# Design review: a minibinder against a Bacillota DNA ligase

The target was an ATP-dependent DNA ligase from Bacillota, possibly a single domain of it.

Target sequence: MPGARSRDWLKVKRRSEMLAVVVGYTNPTGRPGGLLLGAYRDGRLRYIGRVGSGLSGADLAAIRHHLPSGPCPLAEIPRLRERFGGDPGPVVWVEPLLTVRVSFTEWTEEGRLRDPVVVGFSAEPPEAAVIP

Starting binder sequence: MRKEEVERFIELFQEMVGTFFSLDFMIYMLKALRELLNGDDFDKEEFRDNLEKARDSFEKGADDREYREYSREFDRFEELMEEYLEEQ

Here is the predicted structure of the unmutated complex.
């Protein structure tokens, strides 16, 4: 059995998958765009990260055009940070209506998805997106 | 509340997104479903408008095989919803 510290085994073998809610998007007029994701814990919608991989430009355009924007739906407004200390750009919060399936490698210590990729969109209601 | 109608809506919706992939369609269907679940605040005109837009998105986005496969089922669903709306 590989030791607990072998990351090569983990990289080859497993990605986790979960249902998440689209709670917003970044860079509404430019690139790169991305989705802000949430999921419920204890009935409260919590921020779980940003995803850009697995999305087409058409996907982002449809979201911008059709999802109603509004006040931030998250229980707490998250601190959004890019790796090099920059603002992620303008954020548009949306009604928590659309769900996506997202694959990822692990949860970070801060409760975010590491290396998230959109696998597909879902017809499940937002309440089905719960933090395991 | 019309639990049967909600279940039929979700069944059709989930079946179609298994093979027909259009975010426009999915979003309009979700907006319609939200109204259907809205209880005492149900807005018939909003529901009808979103369902009509979902139908338009399906017709514009579906290839010939998808249209043949789902068109009749969608027609039957729309008839069911109109009967429901007349009762509300």
């Amino acid at each position: 059995m590989p030791g607990a510290r072998s990351r090569d085994w983990l990289k080859v073998k497993r990605r986790s998958e979960m249902l998440a809610v689209v709670v917003g998007y970044t860079n509404p007029t430019g690139r790169p765009g991305g989705l802000l994701l949430g999921a419920y814990r204890d009935g409260r919608l919590r921020y779980i990260g940003r995803v850009g991989s697995g999305l087409s430009g058409a996907d982002l355009a449809a979201i911008r055009h059709h999802l109603p924007s509004g006040p931030c739906p998250l229980a707490e407004i998250p601190r959004l940070r890019e790796r090099f200390g920059g603002d992620p750009g303008p954020v548009v919060w949306v009604e928590p209506l659309l769900t996506v399936r997202v694959s990822f490698t692990e949860w970070t210590e801060e409760g975010r998805l590491r290396d998230p990729v959109v696998v597909g969109f879902s017809a499940e209601p937002p309440e089905a997106a719960v933090i395991p | 509340m019309r639990k049967e109608e909600v279940e039929r809506f979700i069944e059709l919706f989930q079946e179609m997104v298994g093979t027909f992939f259009s975010l426009d369609f999915m979003i309009y269907m979700l907006k319609a479903l939200r109204e259907l679940l809205n209880g005492d605040d149900f807005d018939k005109e909003e529901f009808r408008d979103n369902l009509e837009k979902a139908r338009d998105s399906f017709e514009k986005g579906a290839d010939d095989r998808e249209y043949r496969e789902y068109s009749r089922e969608f027609d039957r669903f729309e008839e069911l919803m109109e009967e429901y709306l007349e009762e509300q």

All structures and binding outcomes described here were computed, not measured.

## A loop away from the interface

The first mutant carried D63T, in a binder loop where the aspartate had no stable contact with the target. Relative to the parent sequence, at this point the starting design, the mutation did essentially nothing to predicted binding and was not kept. The threonine also made no stable contact, which probably explained the result. Elsewhere, binder F21 came to rest against target F121, and binder Y28 lost its hydrogen bond to target H66.

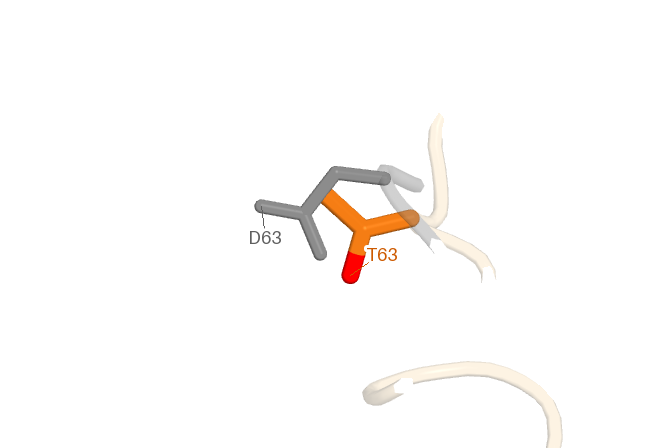
The D63T site, with the old side chain in gray and the new one in orange; target residues are blue in close-ups, but none is near enough to appear here. Only one of the repeated predictions is pictured each time, with dashes for its possible hydrogen bonds; the text goes by what most predictions agree on, which may be fewer bonds.

## Helix 2 and the surface around target L98

L23F put an aromatic ring on the binder's second helix, where the leucine had nestled among target D59, A62, I63, L98 and F121. This mutant was predicted to engage the target less tightly than the parent sequence. No reliable bound arrangement emerged, so its contacts could not be read. The ring may have been too bulky for the space that leucine filled.

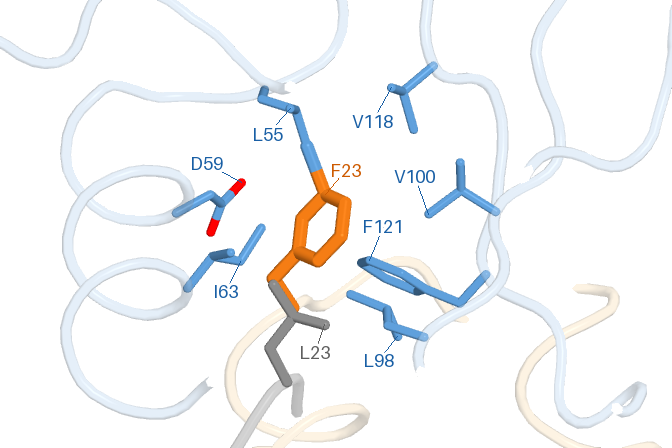
L23F, shown with target residues including D59, I63, L98 and F121.

L23N exchanged the same leucine, with its contacts around target I63 and L98, for a polar amide of similar size. The mutant was dropped, as its modelled binding was worse. It could not be placed on the target with confidence. Asparagine would likely have had to shed water without finding hydrogen-bond partners among those nonpolar side chains.

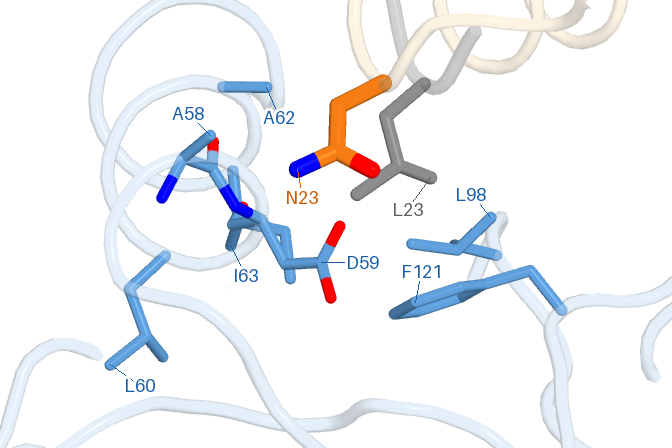
L23N overlaid on the parent's pose, with target D59, A62, I63, L98 and F121.

L23E introduced a negative charge where the leucine had touched both target D59 and its hydrophobic neighbours. Predicted binding after this mutation was reduced. The binder's position was again uncertain, but partly burying a carboxylate, especially near an aspartate, would plausibly have been costly.

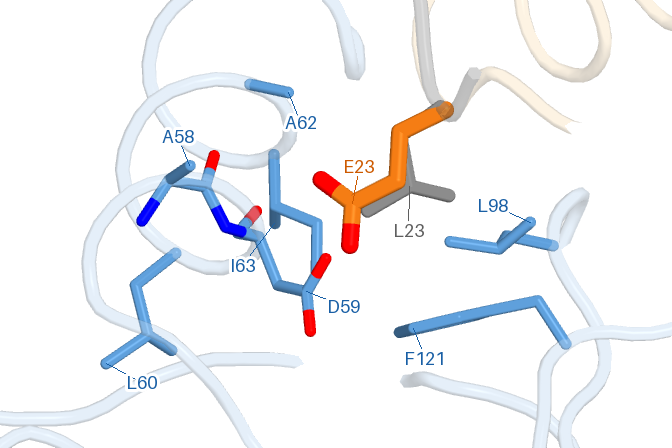
L23E overlaid on the parent's pose, with target D59, A62, I63, L98 and F121.

Farther along the helix, L30Y replaced a leucine that lay against target L97 and L98. The mutation was harmful to computed binding. There was no dependable model of the complex, and one possible reason was that the longer, rigid tyrosine kept the helix from settling onto the target.

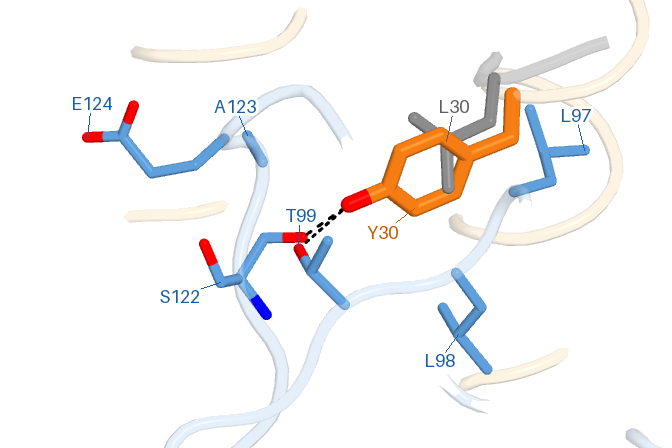
L30Y, shown with target residues including L97, L98, S122 and A123.

L30W placed tryptophan at that same contact with target L97 and L98. Its predicted effect was to weaken binding relative to the parent sequence. As with tyrosine, no trustworthy placement was found. Together the two mutants suggested that this site had little room for a large aromatic ring, and L30 was retained.

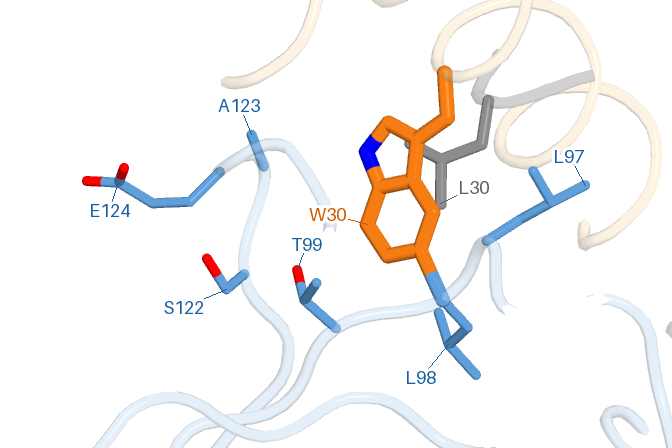
L30W, shown with target residues including L97, L98, S122 and A123.

L23M substituted a flexible, unbranched hydrophobic chain for the leucine seated against target I63, L98 and F121. The binder bearing it was predicted to hold the target less tightly than the parent sequence did. Its bound position remained unresolved. Since aromatic, polar, charged and flexible nonpolar replacements had all fared worse, the site probably depended on leucine's branched shape as well as its hydrophobicity. The starting design remained the parent sequence.

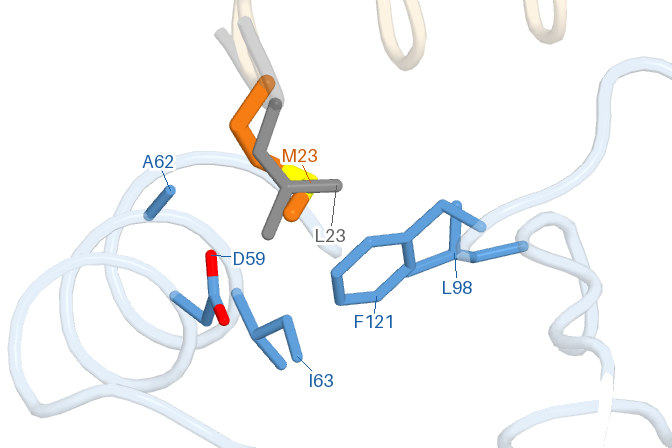
L23M, shown with target D59, A62, I63, L98 and F121.

## Helix 2 beside target H66 and F121

D24P changed a residue in the first turn of helix 2, where the aspartate had leaned on target H66 and formed a hydrogen bond with it. The mutant was predicted to bind far better and became the parent sequence. Proline still touched H66, without the hydrogen bond. Binder K31 gained contact with target L97 and lost its hydrogen bond to the H66 backbone.

These contacts alone did not explain so large a gain. Proline often suits the first turn of a helix, where its lack of a backbone NH costs little, and its rigidity may have steadied the neighbouring L23. Removing a charge from the interface may also have helped.

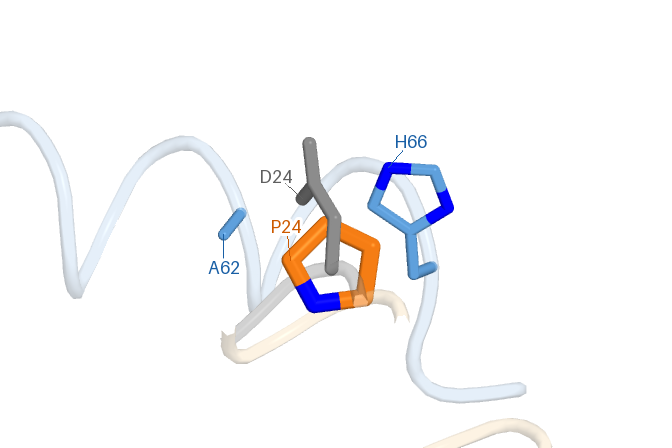
D24P, shown with target A62 and H66.

On the D24P background, Y28L replaced a tyrosine that both rested against target H66 and hydrogen-bonded to it. Modelled binding fell, and the mutation was set aside. Leucine maintained contact with H66 but could not supply the hydrogen bond. That loss may have outweighed the contacts gained elsewhere, by binder V17 with target A123 and by binder I27 with target I63 and L98.

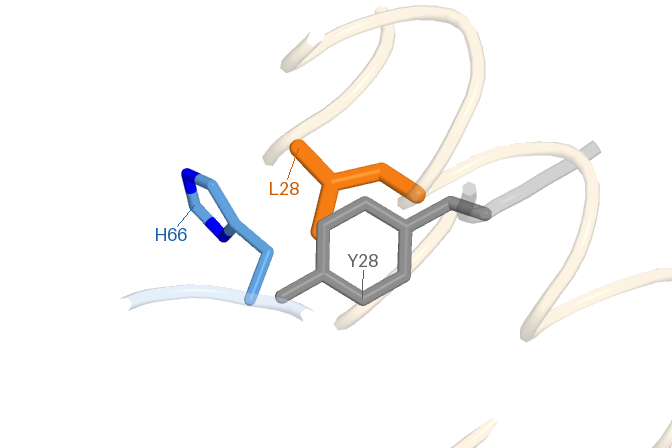
Y28L, shown with target H66.

M26Q put a polar side chain of similar length in place of the methionine lying across target F121 and S122. For predicted binding, this was very harmful, so M26 stayed. Glutamine only grazed those residues, although binder V17 gained contact with target A123. Methionine's nonpolar, sulfur-containing chain is well suited to an aromatic neighbour, whereas the amide probably preferred water.

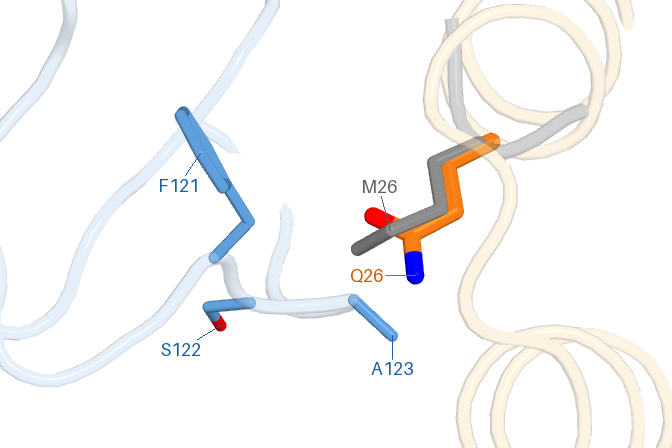
M26Q, shown with target F121, S122 and A123.

Y28N swapped the tyrosine, with its packing and hydrogen bond at target H66, for a small neutral amide. It improved predicted binding, and D24P+Y28N became the parent sequence. Asparagine kept a hydrogen bond to H66 while giving up the packing. Binder I27 gained contact with target I63 and L98, and binder K31 recovered its hydrogen bond to the H66 backbone, while binder L30 and K31 both lost touch with target L97.

The smaller residue may have let the helix seat differently. Y28L had produced the same new I27 contacts without a benefit, which suggested that hydrogen bonding around H66 also mattered.

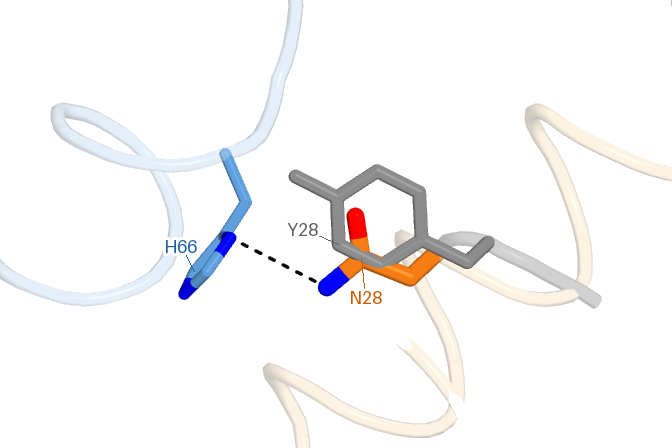
Y28N, shown with target H66.

K31V shortened a lysine that reached the backbone of target H66 with a hydrogen bond and lay along target P68. This mutant was computed to engage the target less tightly than the parent sequence and was discarded. Valine preserved the P68 contact but not the hydrogen bond, and binder M26 lost its packing against target F121. Lysine probably suited the site by offering both a nonpolar stem and a donor at its tip.

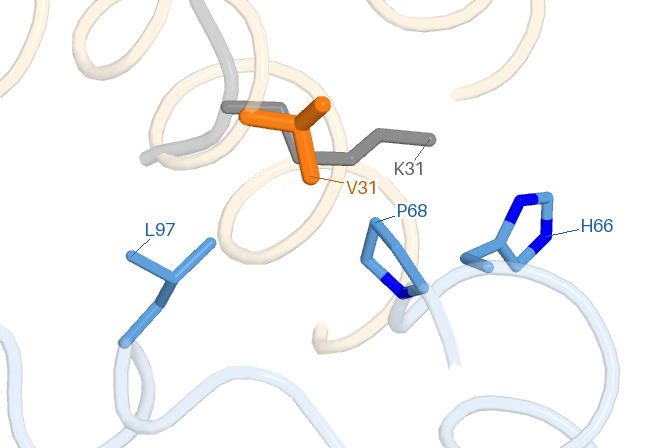
K31V, shown with target H66, P68 and L97.

## Helix 2, the preceding loop and helix 1

S22D altered the loop just before helix 2, where the serine had no persistent contact with the target. The prediction showed neither gain nor loss, and the parent sequence stood. Aspartate made no lasting contact either. Both residues commonly cap the start of a helix, so they may have been interchangeable here.

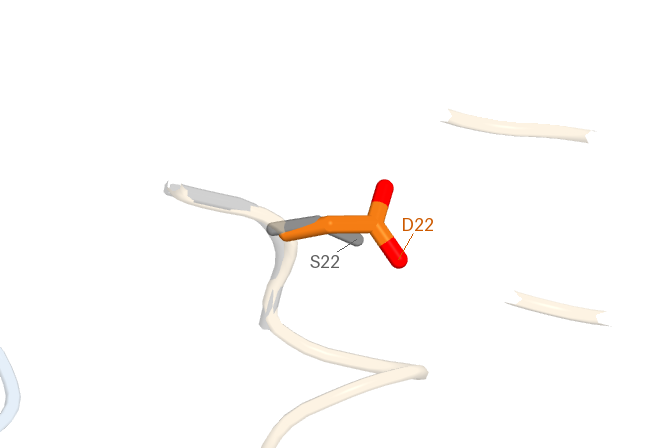
The S22D site, with no target residue near enough to be drawn.

N28D turned the amide that hydrogen-bonded to target H66 into a carboxylate of nearly the same shape. Expected binding was reduced, so N28 was kept. Aspartate still formed a hydrogen bond to H66, and the contacts did not account for the difference. The cost of bringing a charge into the interface was one possibility, consistent with a preference for a neutral hydrogen-bonding residue at this position.

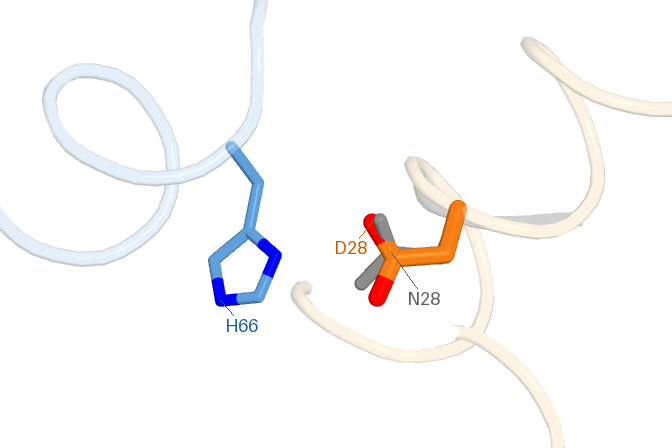
N28D, shown with target H66.

I27W enlarged a residue in the middle of the binding face, where isoleucine fitted against target I63, H66, L67 and L98. The mutation was severely harmful to modelled binding and was rejected. No credible bound arrangement was obtained, most likely because the indole ring could not fit in so enclosed a position.

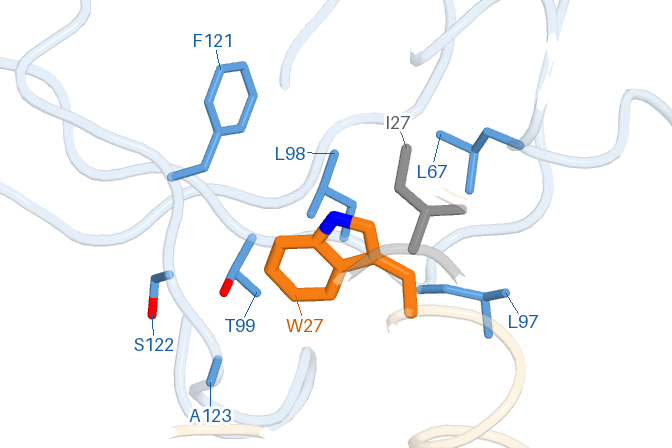
I27W overlaid on the parent's pose, with target residues including L67, L97, L98 and F121.

On helix 1, V17M lengthened a valine that only brushed target A123 in the parent sequence. It made essentially no difference to predicted binding and was not adopted. Methionine did make fuller contact with A123, but covering a small residue at the edge of the site apparently added little.

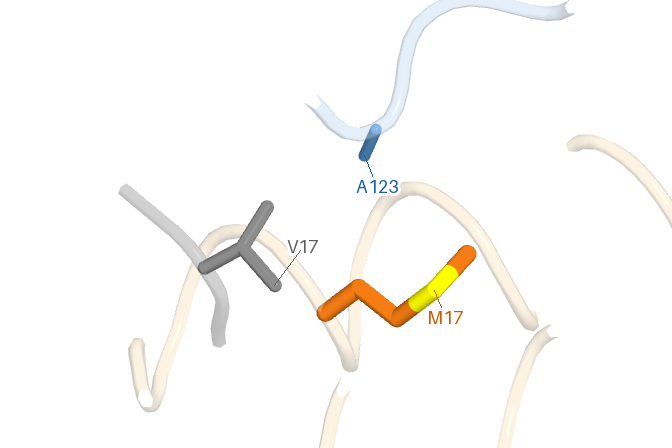
V17M beside target A123, with the parent binder overlaid on the mutant's pose.

## The interface as a whole

The best design was D24P+Y28N, which was predicted to bind far better than the starting design and had a confidently modelled interface.

Final binder sequence: MRKEEVERFIELFQEMVGTFFSLPFMINMLKALRELLNGDDFDKEEFRDNLEKARDSFEKGADDREYREYSREFDRFEELMEEYLEEQ

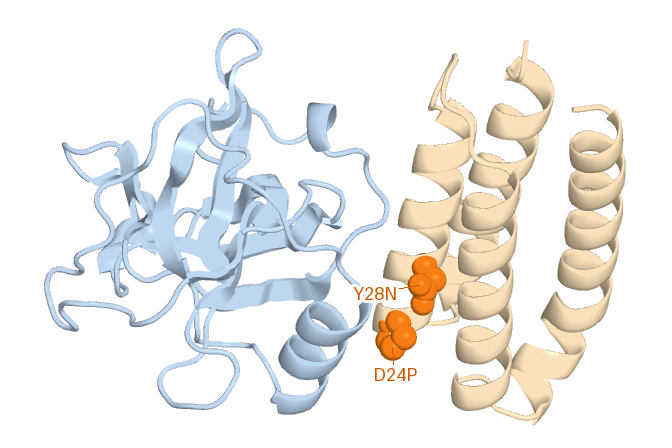
The whole final complex, with the target in pale blue, the binder in pale orange and the side chains changed by D24P+Y28N as orange spheres.

The predictions favored a binder whose second helix presented medium-sized hydrophobic side chains to the target. L23 sat among target A62, I63, L98 and F121, M26 lay on F121 and S122, I27 met I63, H66, L67 and L98, and L30 covered L98. Binder F13 touched target A123, and binder R34, initially in a salt bridge with target E95, ended up against L97, but the importance of F13 and R34 went untested.

Around target H66, the predictions preferred proline at binder position 24, a small neutral hydrogen-bonding residue at 28, and a long donor such as lysine at 31. They were indifferent to the mutations tried at 17, 22 and 63. They argued against aromatic bulk at 23, 27 and 30, polar replacements at 23 and 26, and even methionine at 23, as well as leucine or aspartate at 28 and valine at 31.